Researcher: The surface this minibinder covers is a stretch of loops, bordered by helices and strands, on an ASCH domain-containing protein from Enterobacteriaceae.

The target is: MSDLKSYWQDKYPSAFCWSFGDSPELADELAALVVAGKKRGTCGSLASYQQELLPVTPGAYHIVLDGKGKAVCVIRTLALRLIRFNEMNAELAALEGEGDLSLAYWQSAHQAFFEREGTWAPDMELVYEEFAVIEVA

The 76-residue starting binder is: GKKIKKRPFNMTKDHYKRLQKLIDDLGLGDIIDVDGMDDDQLTDLLQFLDENYPEAFYDVVMFLKNNGVIPQSQRR

How do they meet?

Modeller: The binder's third helix and N-terminal loop lie against the target loop carrying L53 and L54, while its C-terminal tail reaches toward target C43 and E129. Every structure and binding effect here is computed rather than measured. Each mutant is compared with the parent, the best binder so far.

Researcher: Binder L46, in helix 2, grazes target L53. What does L46F do?

Modeller: Predicted binding is reduced. The mutant has no reliable pose, so contacts cannot explain why.

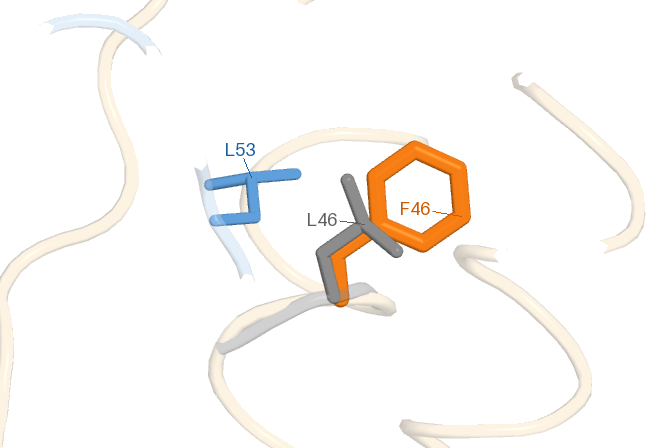
L46F is shown by target L53, with the old side chain gray, the new one orange and the target blue. Each close-up shows one of several predicted models, with close polar atoms joined by dashes; some don't hold up in repeat predictions, and the text doesn't count them.

Researcher: Binder F57, in helix 3, rests on target L54, and binder I70, in the tail, brushes target L53. What about F57L with I70Q?

Modeller: This pair is predicted to bind worse. Its placement is uncertain, and neither substitution can be blamed alone.

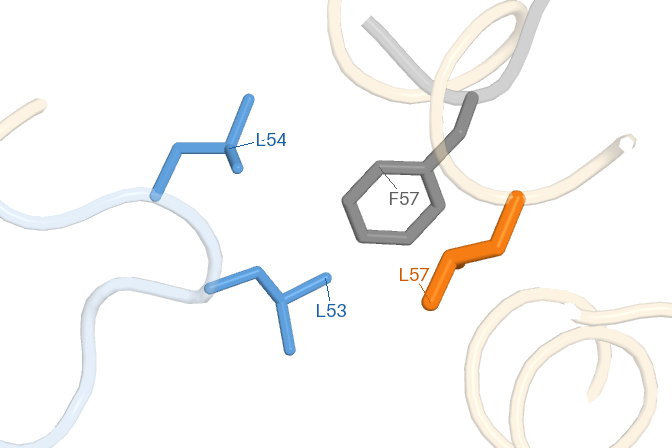
F57L is shown with target L53 and L54.

Researcher: And M62I, where the helix 3 methionine leans on target L54?

Modeller: Predicted binding is unchanged, so the parent stays. Isoleucine meets target F16 instead, perhaps trading one hydrophobic contact for another.

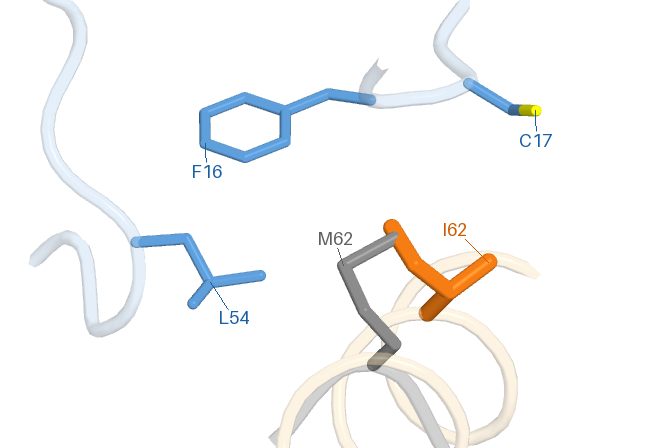
M62I appears with target F16, C17 and L54.

Researcher: In the binder's N-terminal loop, R7 lies against target L53. Does R7K matter?

Modeller: Predicted affinity is about the same. Lysine keeps that contact, plausibly because it has a similar hydrocarbon stem.

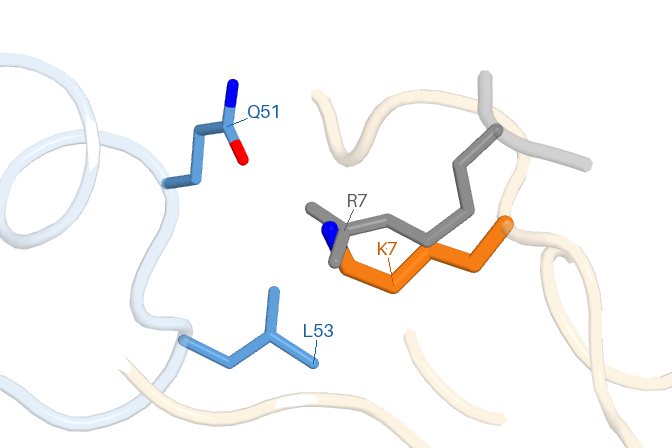
R7K is drawn beside target Q51 and L53.

Researcher: Take V61W, R75W and R76V together. What do the original residues touch?

Modeller: V61, in helix 3, covers target L53 and L54. In the tail, R75 contacts target W18, G21 and Y49 and forms a salt bridge with E129. R76 lies among target L26, A109, H110 and F113, pairs with E98, and hydrogen-bonds through its backbone to K39, T42 and C43. The mutant is predicted to bind far more weakly, and no dependable pose emerges. Bulky tryptophans may not fit, but the three effects cannot be separated.

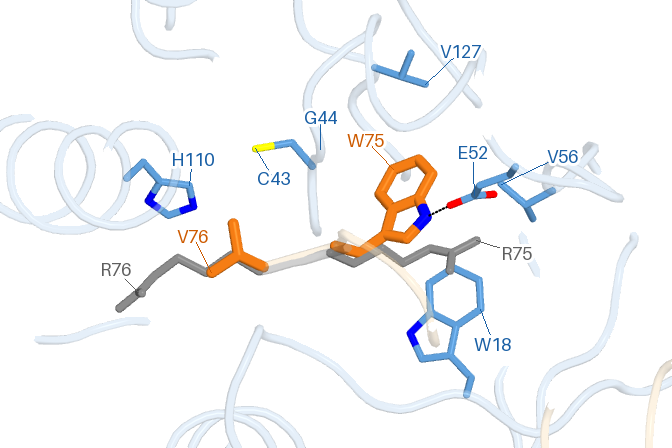
R76V and R75W appear with target residues including W18, C43 and H110.

Researcher: What about R76N alone, replacing the arginine paired with target E98?

Modeller: Predicted binding is essentially unchanged. Asparagine loses the salt bridge but hydrogen-bonds to target H110, still touches F113, and keeps the backbone bonds to K39 and C43. The charge here seems dispensable.

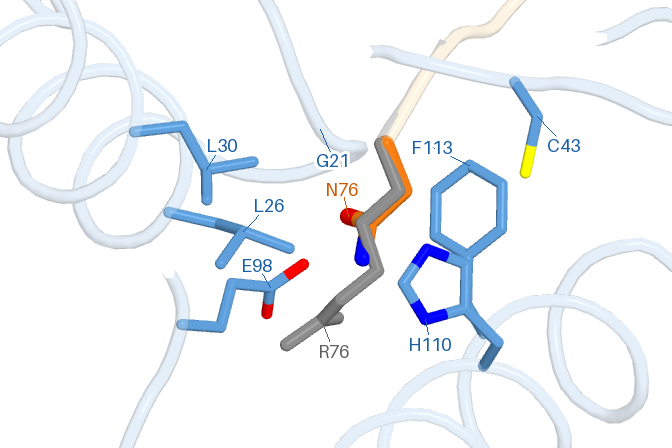
R76N is shown among target residues including C43, E98, H110 and F113.

Researcher: Suppose that arginine changes by R76Q, alongside F57Y at the ring touching target L54.

Modeller: Predicted affinity stays level with the parent's. Glutamine hydrogen-bonds to target E98 and retains the backbone bonds, while tyrosine touches target L53 and L54 and bonds to the L53 backbone. Both appear to be adequate stand-ins, though neither is kept.

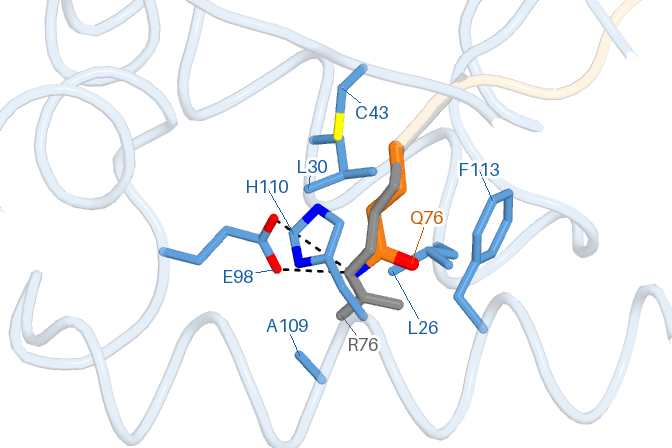
R76Q is shown among target residues including L30, E98, H110 and F113.

Researcher: Back at the binder arginine lying on target L53, how does R7L fare?

Modeller: It is predicted to bind about as well. Leucine only skims target L53, suggesting that this contact contributes little.

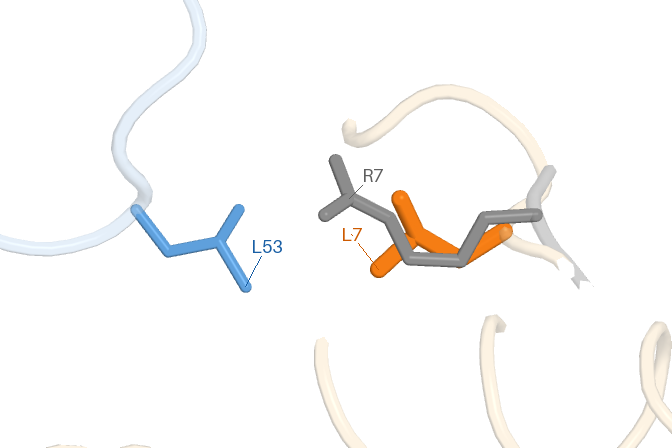
R7L is drawn beside target L53.

Researcher: Binder S73, in the tail, sits against target S48, Y49 and E52, hydrogen-bonding to the last. What happens with S73R?

Modeller: Predicted binding is greatly improved, and this mutant becomes the parent. Arginine keeps the packing and forms salt bridges with target E52 and E129. Its length and charge probably let it join two carboxylates that serine cannot span. Elsewhere, binder Y58 gains contact with target F16, while binder R75 loses its bond to target Y49.

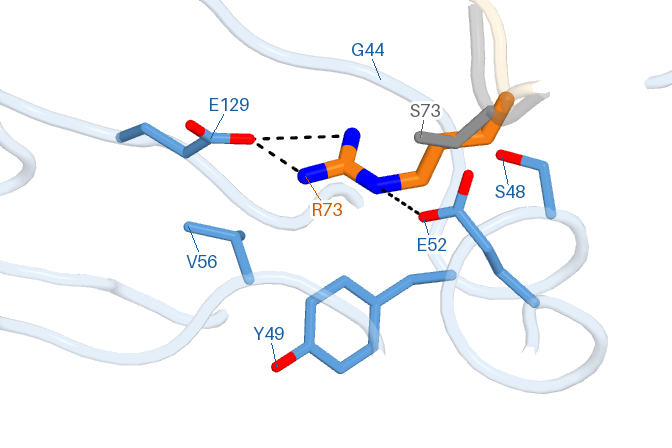
S73R appears with target residues including S48, Y49, E52 and E129.

Researcher: What if R73H replaces that bridging arginine, while K5T changes a loop lysine that grazes target Q51?

Modeller: Predicted affinity is much lower. Histidine hydrogen-bonds to target E52 but makes neither salt bridge, and threonine has no lasting contact. The shorter, mostly neutral histidine is the likelier cause, though K5T may contribute.

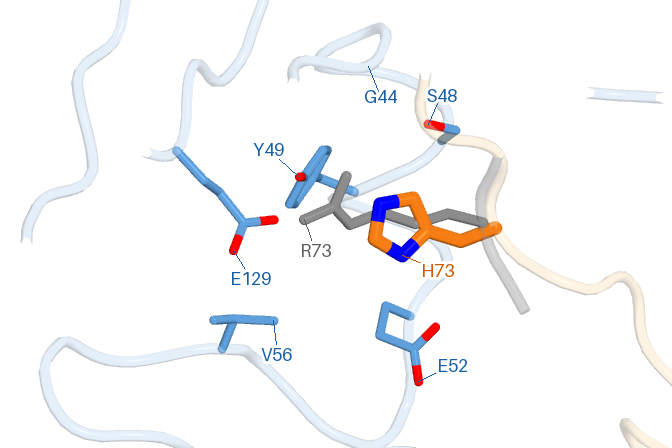
R73H appears with target residues including S48, Y49, E52 and E129.

Researcher: Consider D59R, M62L and Q74K. In helix 3, D59 has no stable partner and M62 now touches target S14 and F16. In the tail, Q74 brushes several target residues, including D22.

Modeller: The mutant is predicted to bind more tightly, and all three substitutions carry forward. Arginine hydrogen-bonds to the target P13 backbone, leucine keeps methionine's contacts, and lysine settles against target D22. Binder N66 also gains a bond to the target A15 backbone. A positive charge may suit the acidic D22, but no single substitution can take the credit.

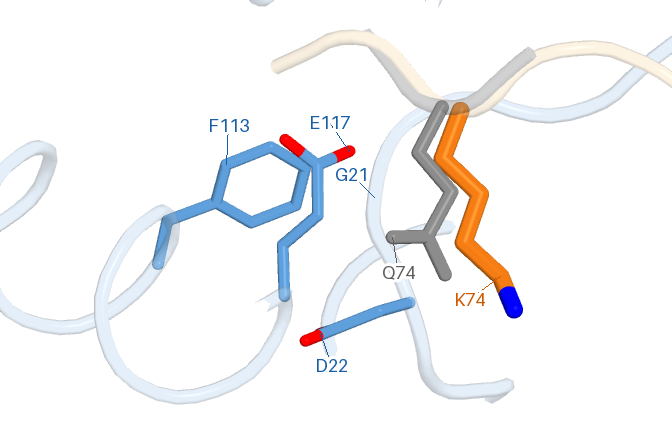
Q74K is shown with target G21, D22, F113 and E117.

Researcher: How about R59E, N66Y and R75Y?

Modeller: In the parent, R59 bonds to target P13, and N66, also in helix 3, bonds to the target backbone at A15 and C17. R75 touches target W18 and T42 and pairs with E129. Predicted binding is sharply reduced. Binder positions 59 and 66 lose steady contact, and Y75 offers target E129 a hydrogen bond in place of a salt bridge. These polar losses may add up.

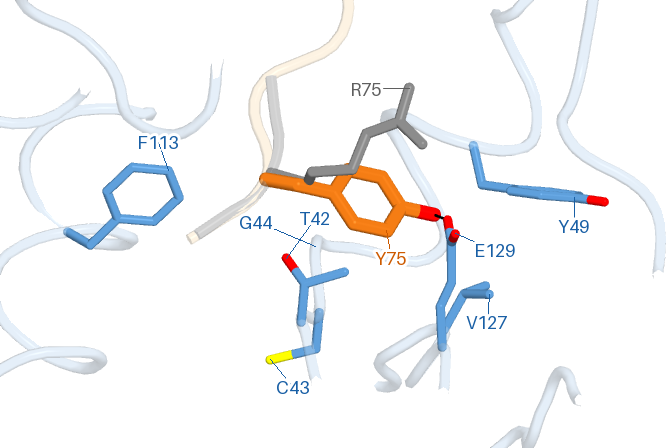
R75Y is drawn with target residues including T42, Y49 and E129.

Researcher: In binder helix 3, L62 touches target S14 and F16, while K65 touches target F16 and pairs with E52. What do L62M and K65L do?

Modeller: Together they are predicted to bind far worse. Both positions keep their packing, but the salt bridge goes, as do the bonds from binder R59 and N66 to target P13 and A15. The helix may sit less well, though which substitution is responsible is unclear.

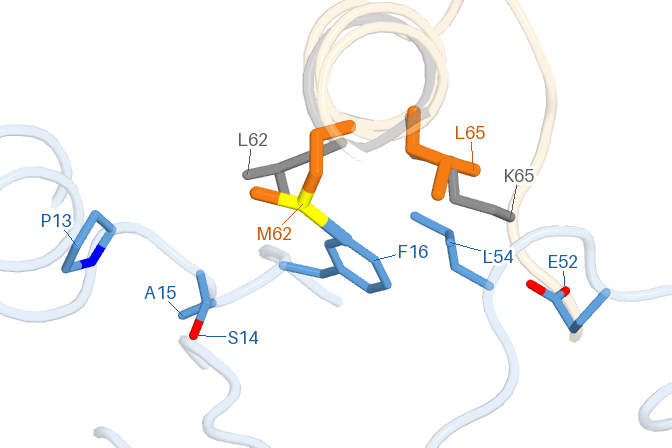
L62M and K65L appear with target residues including S14, F16 and E52.

Researcher: Binder E51, in helix 2, has no persistent target contact. And E51D?

Modeller: Predicted binding is unchanged. Aspartate also makes no steady contact and keeps the charge, so the interface probably feels little difference.

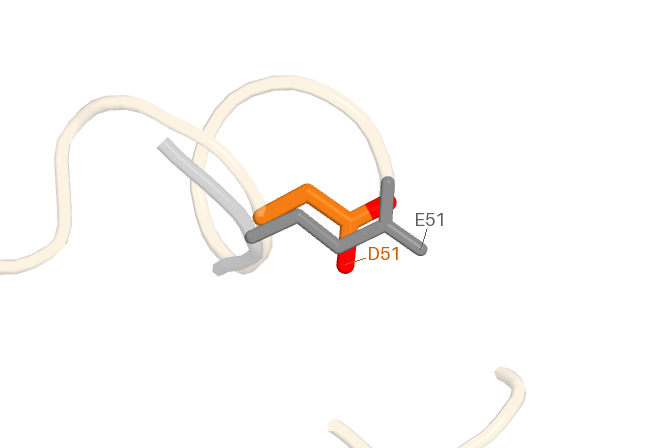
E51D is shown with no target residue near enough to draw.

Researcher: Y16R changes a helix 1 residue with no steady target contact, and K65A replaces the lysine on target F16 and E52. How does the pair do?

Modeller: Predicted affinity is higher, making this the parent. Binder R16 finds no partner, and A65 still touches target F16. Binder R73 regains its backbone hydrogen bond and salt bridge with target E52. Removing the lysine may free that glutamate for R73, although Y16R could also matter. Losing the lysine's salt bridge is therefore unlikely to explain the L62M and K65L result by itself.

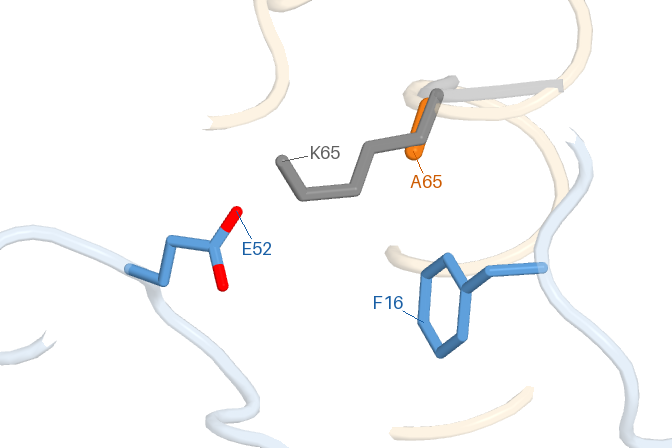
K65A is drawn beside target F16 and E52.

Researcher: What of K5Q with F57D, where the lysine skims target Q51 and the phenylalanine rests on target L54?

Modeller: That mutant is predicted to bind much more weakly. Neither new residue holds a contact, and binder Y58 and V61 come away from target F16. A carboxylate probably suits the leucine patch poorly, though F57D is not isolated here.

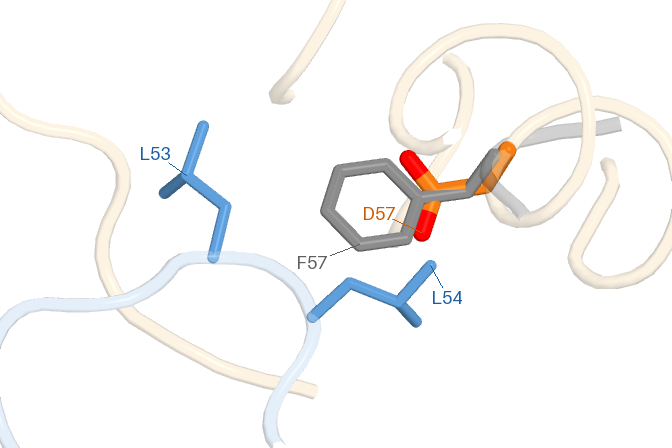
F57D is shown with target L53 and L54.

Researcher: Binder N66 lies against target F16 and C17 and bonds to the backbone of A15 and C17. What does N66H do?

Modeller: Predicted binding is greatly reduced. Histidine keeps the bond to target A15 and touches Q9, but loses C17 and F16. Binder Y58 and V61 also lose target F16, and binder Q72 its bond to target C17. Asparagine's compact amide, both donor and acceptor, seems to fit this backbone in a way the ring cannot.

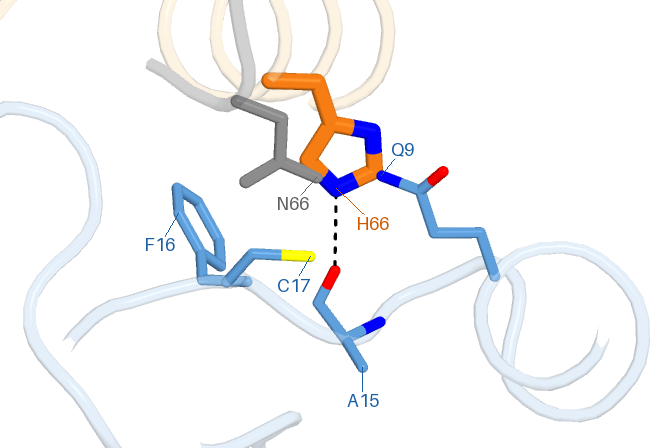
N66H appears with target Q9, A15, F16 and C17.

Researcher: Which design comes out best overall?

Modeller: The one carrying Y16R, D59R, M62L, K65A, S73R and Q74K. It is predicted to bind far better than the start, with a confidently modelled interface.

Its sequence is: GKKIKKRPFNMTKDHRKRLQKLIDDLGLGDIIDVDGMDDDQLTDLLQFLDENYPEAFYRVVLFLANNGVIPQRKRR

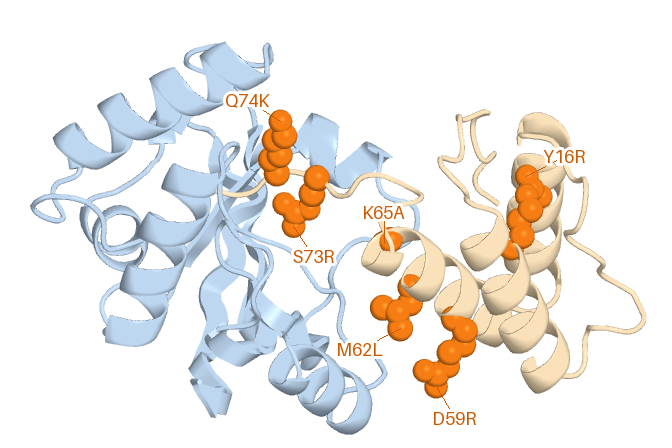
The whole final complex shows the target pale blue and the binder pale orange, with side chains that differ from the start as orange spheres.

Researcher: So what does this target want from a binder?

Modeller: In the tail, the predictions most clearly favor arginine at 73, spanning target E52 and E129. Binder R75 also pairs with target E129 and is replaced only in combined mutants that fare poorly. Position 76 holds on through its backbone and accepts arginine, asparagine or glutamine.

Along binder helix 3, they favor an aromatic ring at 57 and packing from Y58, V61 and L62 over target F16, L53 and L54, with asparagine at 66 bonding to the target backbone. Binder R59, L62 and K74 are favored as a group, and R16 and A65 as a pair, while position 7 is tolerant. The predictions argue against histidine at 66 and phenylalanine at 46. Less certainly, since these come in combinations, they also disfavor an acid at 57, histidine at 73, leucine at 65 and bulky aromatics at 61 or 75.